The binder covers a patch of short strands and neighbouring loops on a DUF427 domain-containing protein from Actinomycetes. This surface is rich in acidic side chains, with histidines, an arginine, a tyrosine and a glutamine among them.

Target sequence: MDALRSHRHVRIELDDVLLAETECPVLLFETGLPTRYYIDRTDIDFSHLKPSPTQTICPYKGITSGYWSVEIGERLHPDLAWTYRHPTISVVEIAGMVAFYNEKLDIYVDQALLSRPSTHFG

The binder is an antibody Fv, and its starting sequence is: VH: QVQLVESGGGVVQPGRSLRLSCAASGFTVSDHDMHWVRQAPGKGLEWVALIDYDGDNKYYADSVKGRFTISRDNSKNTVYLQVNTLRAEDTALYYCARRYRSKLRRRPREDSYWGQGTLVTVSS VL: QSVLTQPPSVSAAPGQMVTISCSGSSSDIEKLWISWYQHLPGTAPKLLIYDNKKRASGIPDRFSGSKSGTSVTLGITGLQTGDEADYYCGTFLYSEKRLVFGGGTKLTVL

Predicted starting complex, target first:
């Protein structure tokens, strides 16, 4: 499991609505999972994000300190984003940053749309 | 109020050098990507150089690589373009521009501020 | 890399509507976020449209952007003599870290 600070351009959309855009993501590479793109909160449009009580535990990252659903118009897409305020020391680079499920939204990296991966998260 | 003021242009002979300056007010240059863009007489806009907000990474158009150097002095809130080995085709009005804050890429952060330009004339 | 292509000139009478196209040399223009700039003689260039169709702050709604397939278009309705200017499409290529402009379109209001 490696965290990499990057200068790649990352843009995240759902249903053509911009949710996040950055040139300084942290890329988290985890065995058996797609690369997760952690984004500084200042690069996120929280007007579409609704807090959720969901909490998950990862033995390697720690306990999530927040989850968000995404609301677009009248549709609510549950639990699409998360954060770790206090991750384990091995991944301190992601502290307080927000990641989104690649499986359920559109991620562009350097203007190339990523294929949505198939995982047990959907 | 955001303002960009270019200076340092003039009439010079081919092979000479100039240093162009872009003094910024109303914002901090080290928080943004800063560009130089030029327009030759009767021609369109041509991007010249970029200095990014993070780590002072610098990028140049192929037409100026090896001859031009972009830099900044954060204590003076100023961006520079050192234009060396000038050629007739470098004759242009040189604009300094801020295109989006690299740290904020959302509404109302969508902006593009340009100065009025400084004229470089290369004549033999 | 993709080259942005614009018509060299367009013209229309006051009060009419005009469109200006911007196209790439390949199908990759569908993946680009295009900005439009107005350049009035003797002034600094001014951002009109970003992200293909979003108006910059303070830009009246008679300026519009649209994207259809491989074409991105600036539309101007209710033409005024003060709209006479050069118009540029542009985009930032993030993999190359460079800004690219189209060749520009001179709008004449007759």
């Amino acid at each position: 499991m490696d965290a990499l600070r990057s200068h790649r351009h990352v843009r995240i959309e759902l249903d053509d609505v911009l949710l996040a855009e950055t040139e300084c993501p942290v890329l988290l590479f985890e065995t058996g999972l797609p690369t997760r793109y952690y984004i500084d909160r200042t690069d996120i449009d929280f007007s579409h994000l609704k807090p959720s009580p969901t909490q998950t535990i990862c033995p390697y990252k720690g306990i999530t300190s927040g989850y968000w659903s995404v609301e677009i118009g009248e549709r609510l897409h549950p639990d699409l984003a998360w954060t770790y305020r206090h991750p384990t020391i091995s991944v301190v680079e992601i502290a307080g940053m927000v990641a989104f499920y690649n499986e359920k939204l559109d991620i562009y990296v350097d203007q190339a749309l990523l294929s949505r991966p198939s995982t047990h998260f959907g | 109020q955001v303002q960009l003021v270019e200076s340092g242009g003039g009439v010079v002979q081919p092979g000479r050098s100039l240093r162009l300056s872009c003094a910024a007010s109303g914002f901090t240059v080290s928080d943004h990507d800063m560009h130089w863009v030029r327009q030759a007489p009767g021609k369109g806009l041509e991007w010249v150089a970029l200095i990014d907000y993070d780590g002072d990474n610098k990028y140049y158009a192929d037409s100026v690589k090896g001859r031009f150097t972009i830099s900044r002095d954060n204590s003076k809130n100023t961006v520079y373009l050192q234009v060396n080995t000038l050629r007739a085709e470098d004759t242009a009005l040189y604009y300094c521009a801020r295109r989006y804050r690299s740290k904020l890429r959302r509404r109302p952060r969508e902006d593009s501020y340009w100065g009025q330009g400084t004229l470089v004339t290369v004549s033999s | 890399q993709s080259v942005l292509t614009q018509p060299p000139s367009v013209s229309a009478a006051p009060g009419q509507m005009v469109t200006i196209s911007c196209s790439g040399s390949s199908s990759d223009i569908e993946k680009l976020w295009i900005s439009w700039y107005q350049h009035l003689p003797g002034t600094a260039p001014k951002l009109l449209i970003y992200d293909n169709k979003k108006r910059a702050s303070g830009i009246p709604d008679r300026f519009s952007g649209s994207k259809s397939g491989t074409s991105v278009t600036l539309g101007i309705t209710g033409l005024q003599t003060g709209d006479e200017a050069d118009y540029y499409c542009g985009t930032f290529l993030y993999s190359e870290k460079r800004l690219v402009f189209g060749g520009g379109t001179k709008l004449t209001v007759l």

Binder residues carry the prefix H: or L: for the heavy or light chain and are numbered sequentially along each. Unprefixed residues, including the histidines H7 and H9, belong to the target. All structures and effects on binding described here come from computer prediction, not from experiment.

At the start, H:D54 hydrogen-bonds to H7, while H:R106 and H:R109 form salt bridges with D45 and E21. In the light chain, L:W33 lies against R11, Y108 and Q111, L:D51 pairs with R11, and L:K97 pairs with E23. Each design is built on and compared with the template, meaning the best design so far.

The first change is L:F92V in CDR-L3, where the phenylalanine hydrogen-bonds to Q111 through its backbone. The predicted effect is neutral, so the template stays. Valine makes the same bond, and H:Y53 comes to rest against H7. A main-chain bond does not require a particular side chain, which probably explains why the ring can go.

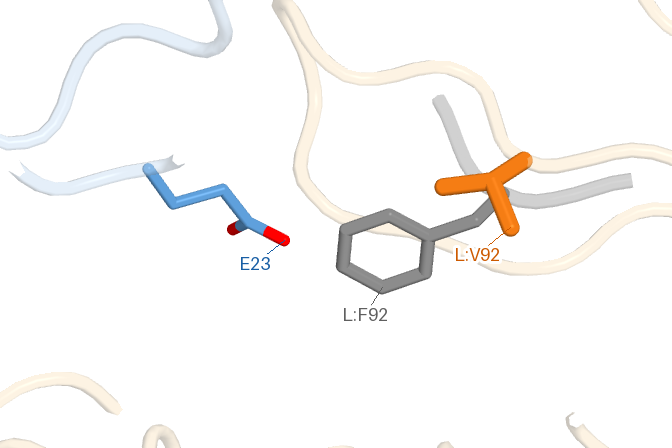
L:F92V near E23, with the old side chain in gray, the new one in orange and target residues in blue. Here and below, any dashes link polar atoms that lie close in one sampled model; the text goes by what most predictions agree on, which may be fewer bonds.

H:R106S replaces a CDR-H3 arginine that lies against D45 and forms a salt bridge with it. The modelled interaction is about as strong as before, and the change is not kept. Serine makes no lasting contact, and the bridge from H:R109 to E21 also disappears. These pairs may contribute little, as is common when charges are already well hydrated.

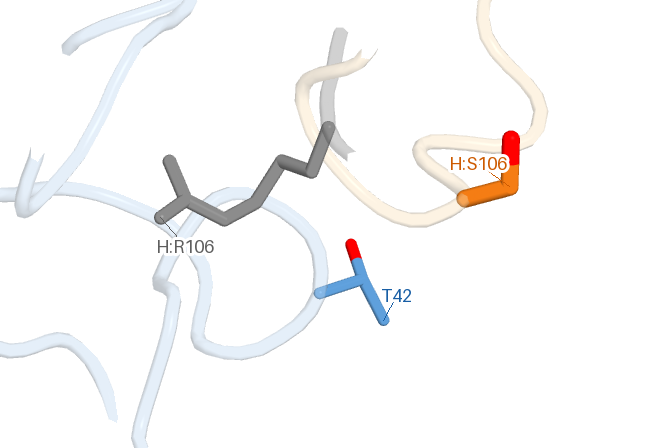
H:R106S near T42, with the old binder laid onto the new pose.

In CDR-L1, L:K31T exchanges a lysine that only grazes Q111. This is predicted to strengthen binding, and the design becomes the template. Threonine hydrogen-bonds to the backbone of Q111, and H:S102 settles against E21. A short side chain with a hydroxyl likely suits this spot because it can reach the target's main chain without having to immobilize a long, flexible arm.

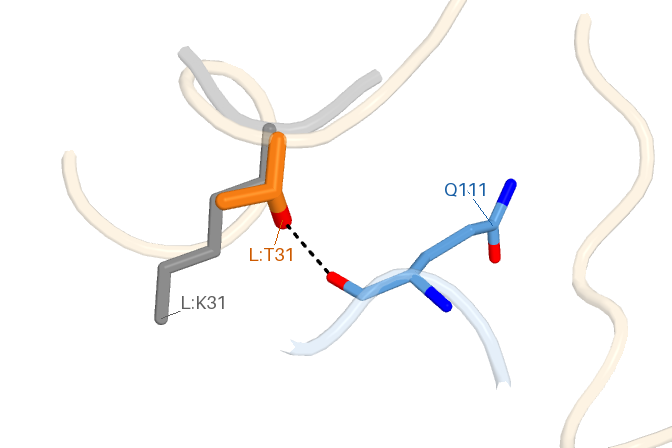
L:K31T beside Q111.

H:S112G removes the side chain of a CDR-H3 serine that has no regular contact with the target. The predicted effect is negative, and serine stays. The variant cannot be placed reliably on the target, so contacts offer no explanation. Glycine allows more backbone conformations and may loosen the loop.

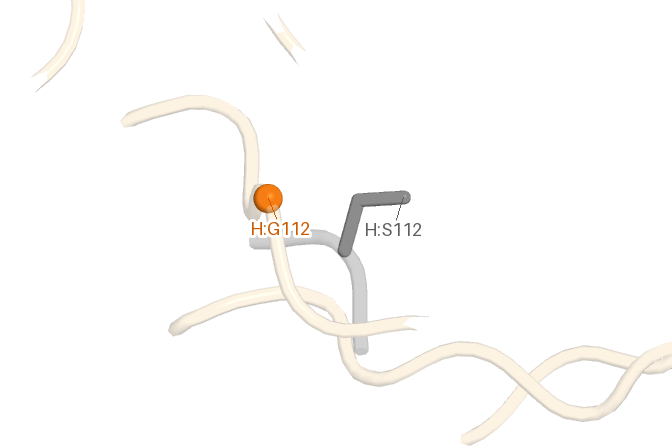
H:S112G, with no target residue close enough to be drawn.

L:S95A takes the hydroxyl off a CDR-L3 serine that brushes D110. Predicted binding is essentially unchanged, as is the template. Alanine touches D110 just as lightly, suggesting that the hydroxyl does little here.

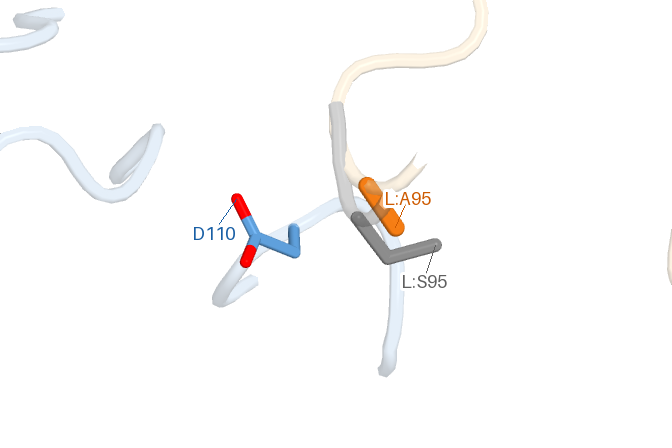
L:S95A beside D110.

Next door, L:Y94R replaces a tyrosine that rests against H9, E23, D110 and Q111 and hydrogen-bonds to Q111 through its backbone. The change is predicted to impair binding severely and is dropped. No dependable bound arrangement emerges. A positive charge might seem a good match for the nearby acids, but arginine probably cannot reproduce the fit of a broad, rigid ring.

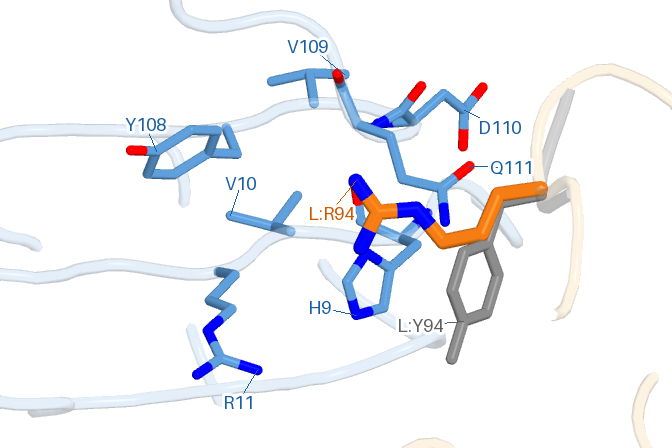
L:Y94R laid onto the earlier design's pose, with H9, R11, Y108, D110 and Q111 among the residues drawn.

L:E30I changes a CDR-L1 glutamate that makes no persistent contact with the target. The modelled interaction gets stronger, and isoleucine joins L:T31 in the template. The new residue has no persistent contact either, but the binder shifts, bringing L:L32 against Q111 and taking H:S102 off E21. The benefit appears indirect, perhaps arising from a reshaped loop or the removal of a negative charge near an acidic surface.

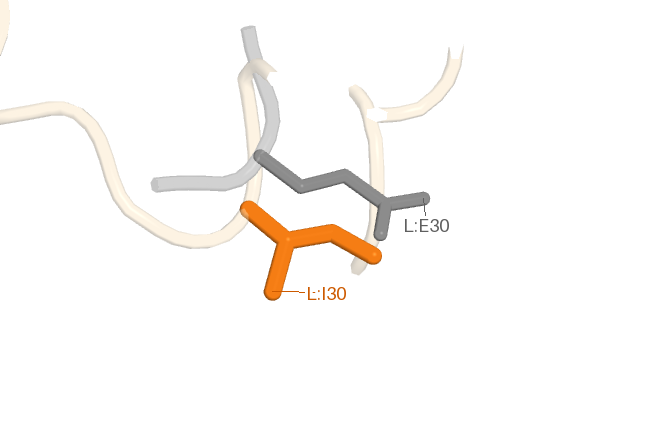
L:E30I, with no target residue near enough to be shown.

In the same loop, L:I29N puts a polar amide in place of an isoleucine that does not engage the target. The predicted effect is positive, and this change is carried forward too. Asparagine only skims Q111 and A112, but its neighbours rearrange. L:I30 takes over from L:L32 against Q111, and the backbone of L:T31 now hydrogen-bonds with Q111, including main chain to main chain. The likely gain is a loop shape that presents these neighbours better.

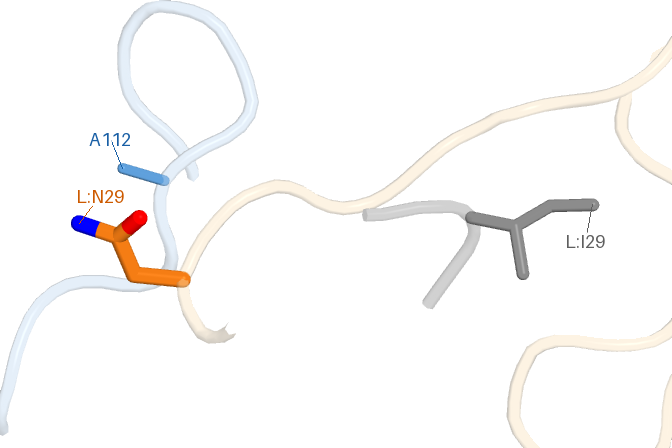
L:I29N near A112, with the old binder laid onto the new pose.

H:L104I swaps a CDR-H3 leucine, in slight contact with T42, for its isomer. The change is predicted neither to strengthen nor to weaken binding appreciably, so leucine remains. Isoleucine makes a similarly faint contact, now with D43. In this template the position seems too loosely engaged for the branching of the side chain to matter.

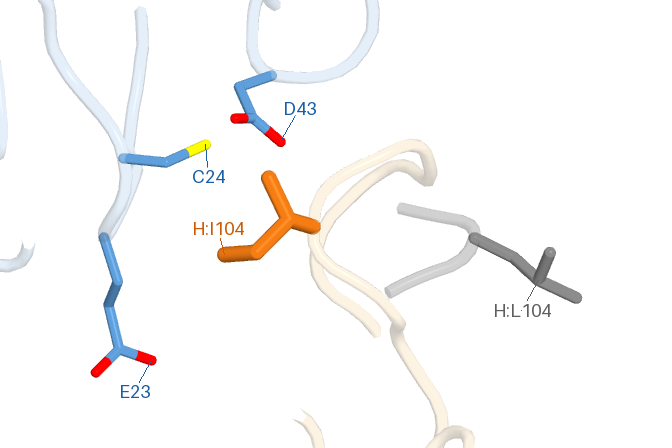
H:L104I near E23, C24 and D43, with the old binder laid onto the new pose.

L:F92Y adds a hydroxyl to the phenylalanine whose backbone bonds to Q111. The predicted effect is negligible, and the template is retained. Tyrosine preserves the bond, just as valine does, supporting the idea that this position works through its main chain.

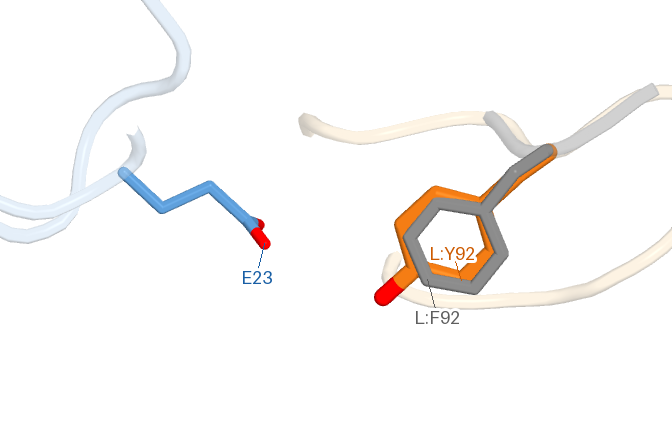
L:F92Y near E23.

H:D33H alters a CDR-H1 aspartate that sits close to E23, one negative charge facing another. The modelled interaction gets much weaker, and the change is discarded. The prediction does not settle on a trustworthy complex, which leaves the cause uncertain. Histidine is mostly uncharged at neutral pH, so removing the repulsion is apparently not enough, and its ring may fit poorly.

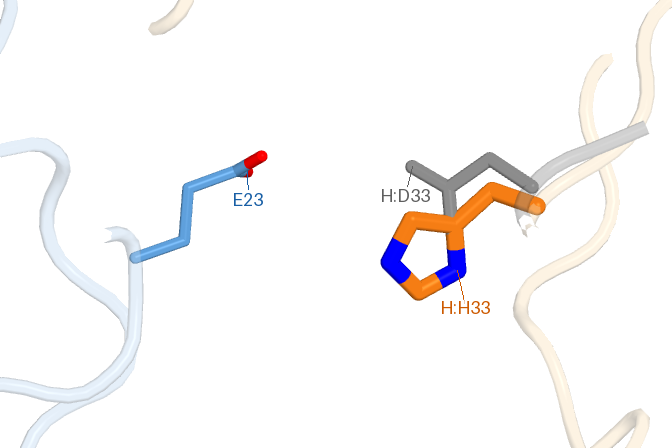
H:D33H near E23, with the variant laid onto the earlier design's pose.

H:D33R replaces the same aspartate, still facing E23, with arginine. It is predicted to improve binding and enters the template. Arginine forms a salt bridge with E23, turning repulsion into attraction. CDR-H3 also gains contacts, with H:K103 pairing with D43 and H:R105 bonding to T42 main chain to main chain. The long, positive side chain plausibly anchors the heavy chain where that loop can engage.

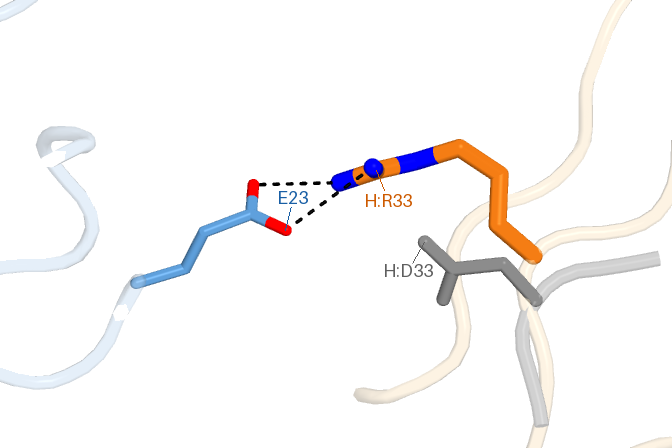
H:D33R beside E23.

H:R33S then exchanges this arginine, the partner of E23, for a small neutral residue. The predicted effect is strongly negative, so arginine stays. Serine holds no contact with the target, H:L104 leaves D45, and H:R105 loses its main-chain bonds with T42 and I44. Taken with the histidine result, this suggests that the site rewards a positive charge with enough reach, and that the pairing helps seat CDR-H3.

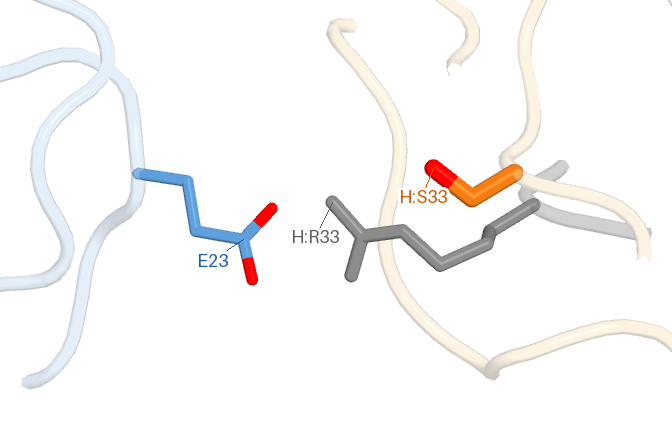
H:R33S near E23.

L:Y94N replaces the CDR-L3 tyrosine, which in this template lies against H9, E23 and Q111 and keeps its backbone bond to Q111. This is predicted to weaken binding greatly and is not adopted. Asparagine retains the backbone bond and the contacts with H9 and Q111, but no longer lies against E23. It adds a side-chain hydrogen bond to Q111, H:Y53 bonds to E23, and L:D51 is no longer close to the like-charged E21. These apparent gains seem unable to make up for the ring.

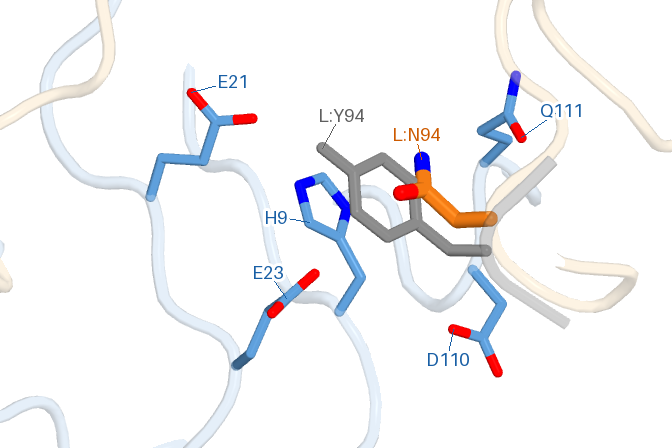
L:Y94N among H9, E21, E23, D110 and Q111.

L:Y94Q puts a longer amide in place of the tyrosine spanning H9, E23 and Q111. The modelled interaction gets weaker, and the template keeps tyrosine. Glutamine holds on to H9, Q111 and the backbone bond but also misses E23. The salt bridges from H:R101 to E21 and from H:K103 to D43 are lost, and H:R101 moves away from R11. The ring may therefore help position the whole Fv.

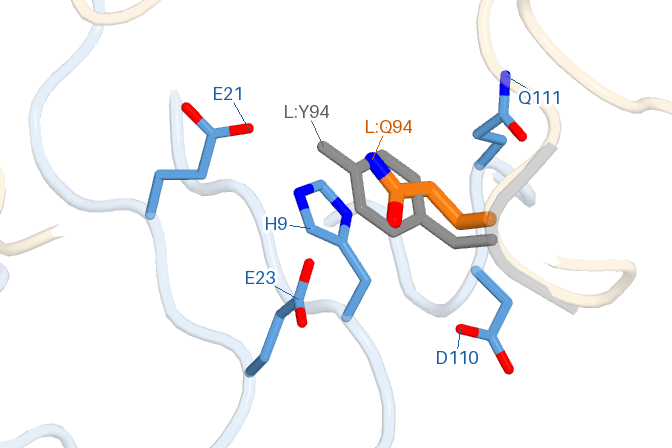
L:Y94Q with H9, E21, E23, D110 and Q111.

H:R101K changes a CDR-H3 arginine that pairs with E21 while sitting near the like-charged R11. Modelled binding holds about level, and arginine is retained. Lysine reproduces both the attraction and the repulsion, so either positive side chain appears to serve.

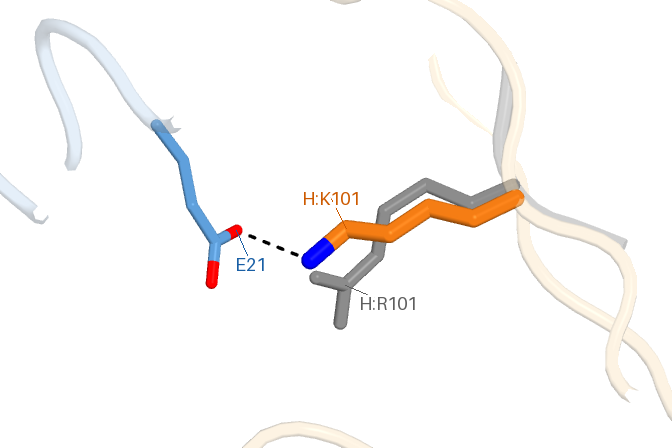
H:R101K beside E21.

L:Y94S trades the tyrosine against H9, E23 and Q111 for a much smaller hydroxyl-bearing residue. The change is predicted to impair binding and is left out. Serine touches H9 and D110 and keeps the backbone bond to Q111, but does not reach E23. L:K97 loses its bridge to E23, and H:R105 its main-chain bond with T42. The backbone bond survives with asparagine, glutamine and serine alike, so the aromatic side chain is probably what sets tyrosine apart.

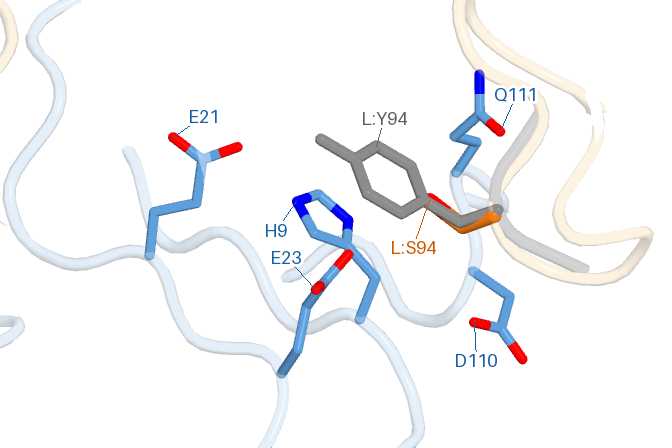
L:Y94S near H9, E21, E23, D110 and Q111.

The best design overall carries H:D33R/L:I29N/L:E30I/L:K31T. It is predicted to bind far more strongly than the starting antibody, and its interface is modelled with confidence.

Final sequence: VH: QVQLVESGGGVVQPGRSLRLSCAASGFTVSDHRMHWVRQAPGKGLEWVALIDYDGDNKYYADSVKGRFTISRDNSKNTVYLQVNTLRAEDTALYYCARRYRSKLRRRPREDSYWGQGTLVTVSS VL: QSVLTQPPSVSAAPGQMVTISCSGSSSDNITLWISWYQHLPGTAPKLLIYDNKKRASGIPDRFSGSKSGTSVTLGITGLQTGDEADYYCGTFLYSEKRLVFGGGTKLTVL

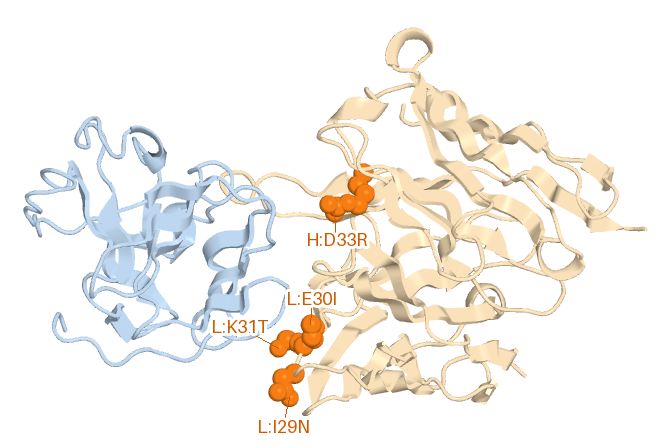
The whole final complex, with the target in pale blue, the binder in pale orange and side chains that differ from the start as orange spheres.

For this target, the predictions favor positive side chains that reach its acidic residues. The clearest case is arginine at H:33 facing E23, which L:K97 also engages. Arginine or lysine at H:101 serves E21, and H:K103 pairs with D43. In the final model, H:L104 lies across L18, A20, E21 and D43 to D45, while H:R105 bonds to the main chain of T42 and I44. Not every salt bridge matters equally, since the starting one at H:106 can go with little predicted cost.

In the light chain, the predictions favor the aromatic ring of L:Y94 across H9, E23 and Q111, together with a CDR-L1 that fits closely around Q111 through asparagine at L:29, isoleucine at L:30 and threonine at L:31. L:92 and L:95 tolerate the substitutions tried. L:W33 against R11, Y108 and Q111, L:D51 paired with R11, and H:D54 bonded to H7 are present in both the starting and final models, though no design tests them.

The predictions argue against aspartate, histidine or serine at H:33, against arginine or smaller polar residues at L:94, and against glycine at H:112, where the serine seems to matter even without touching the target.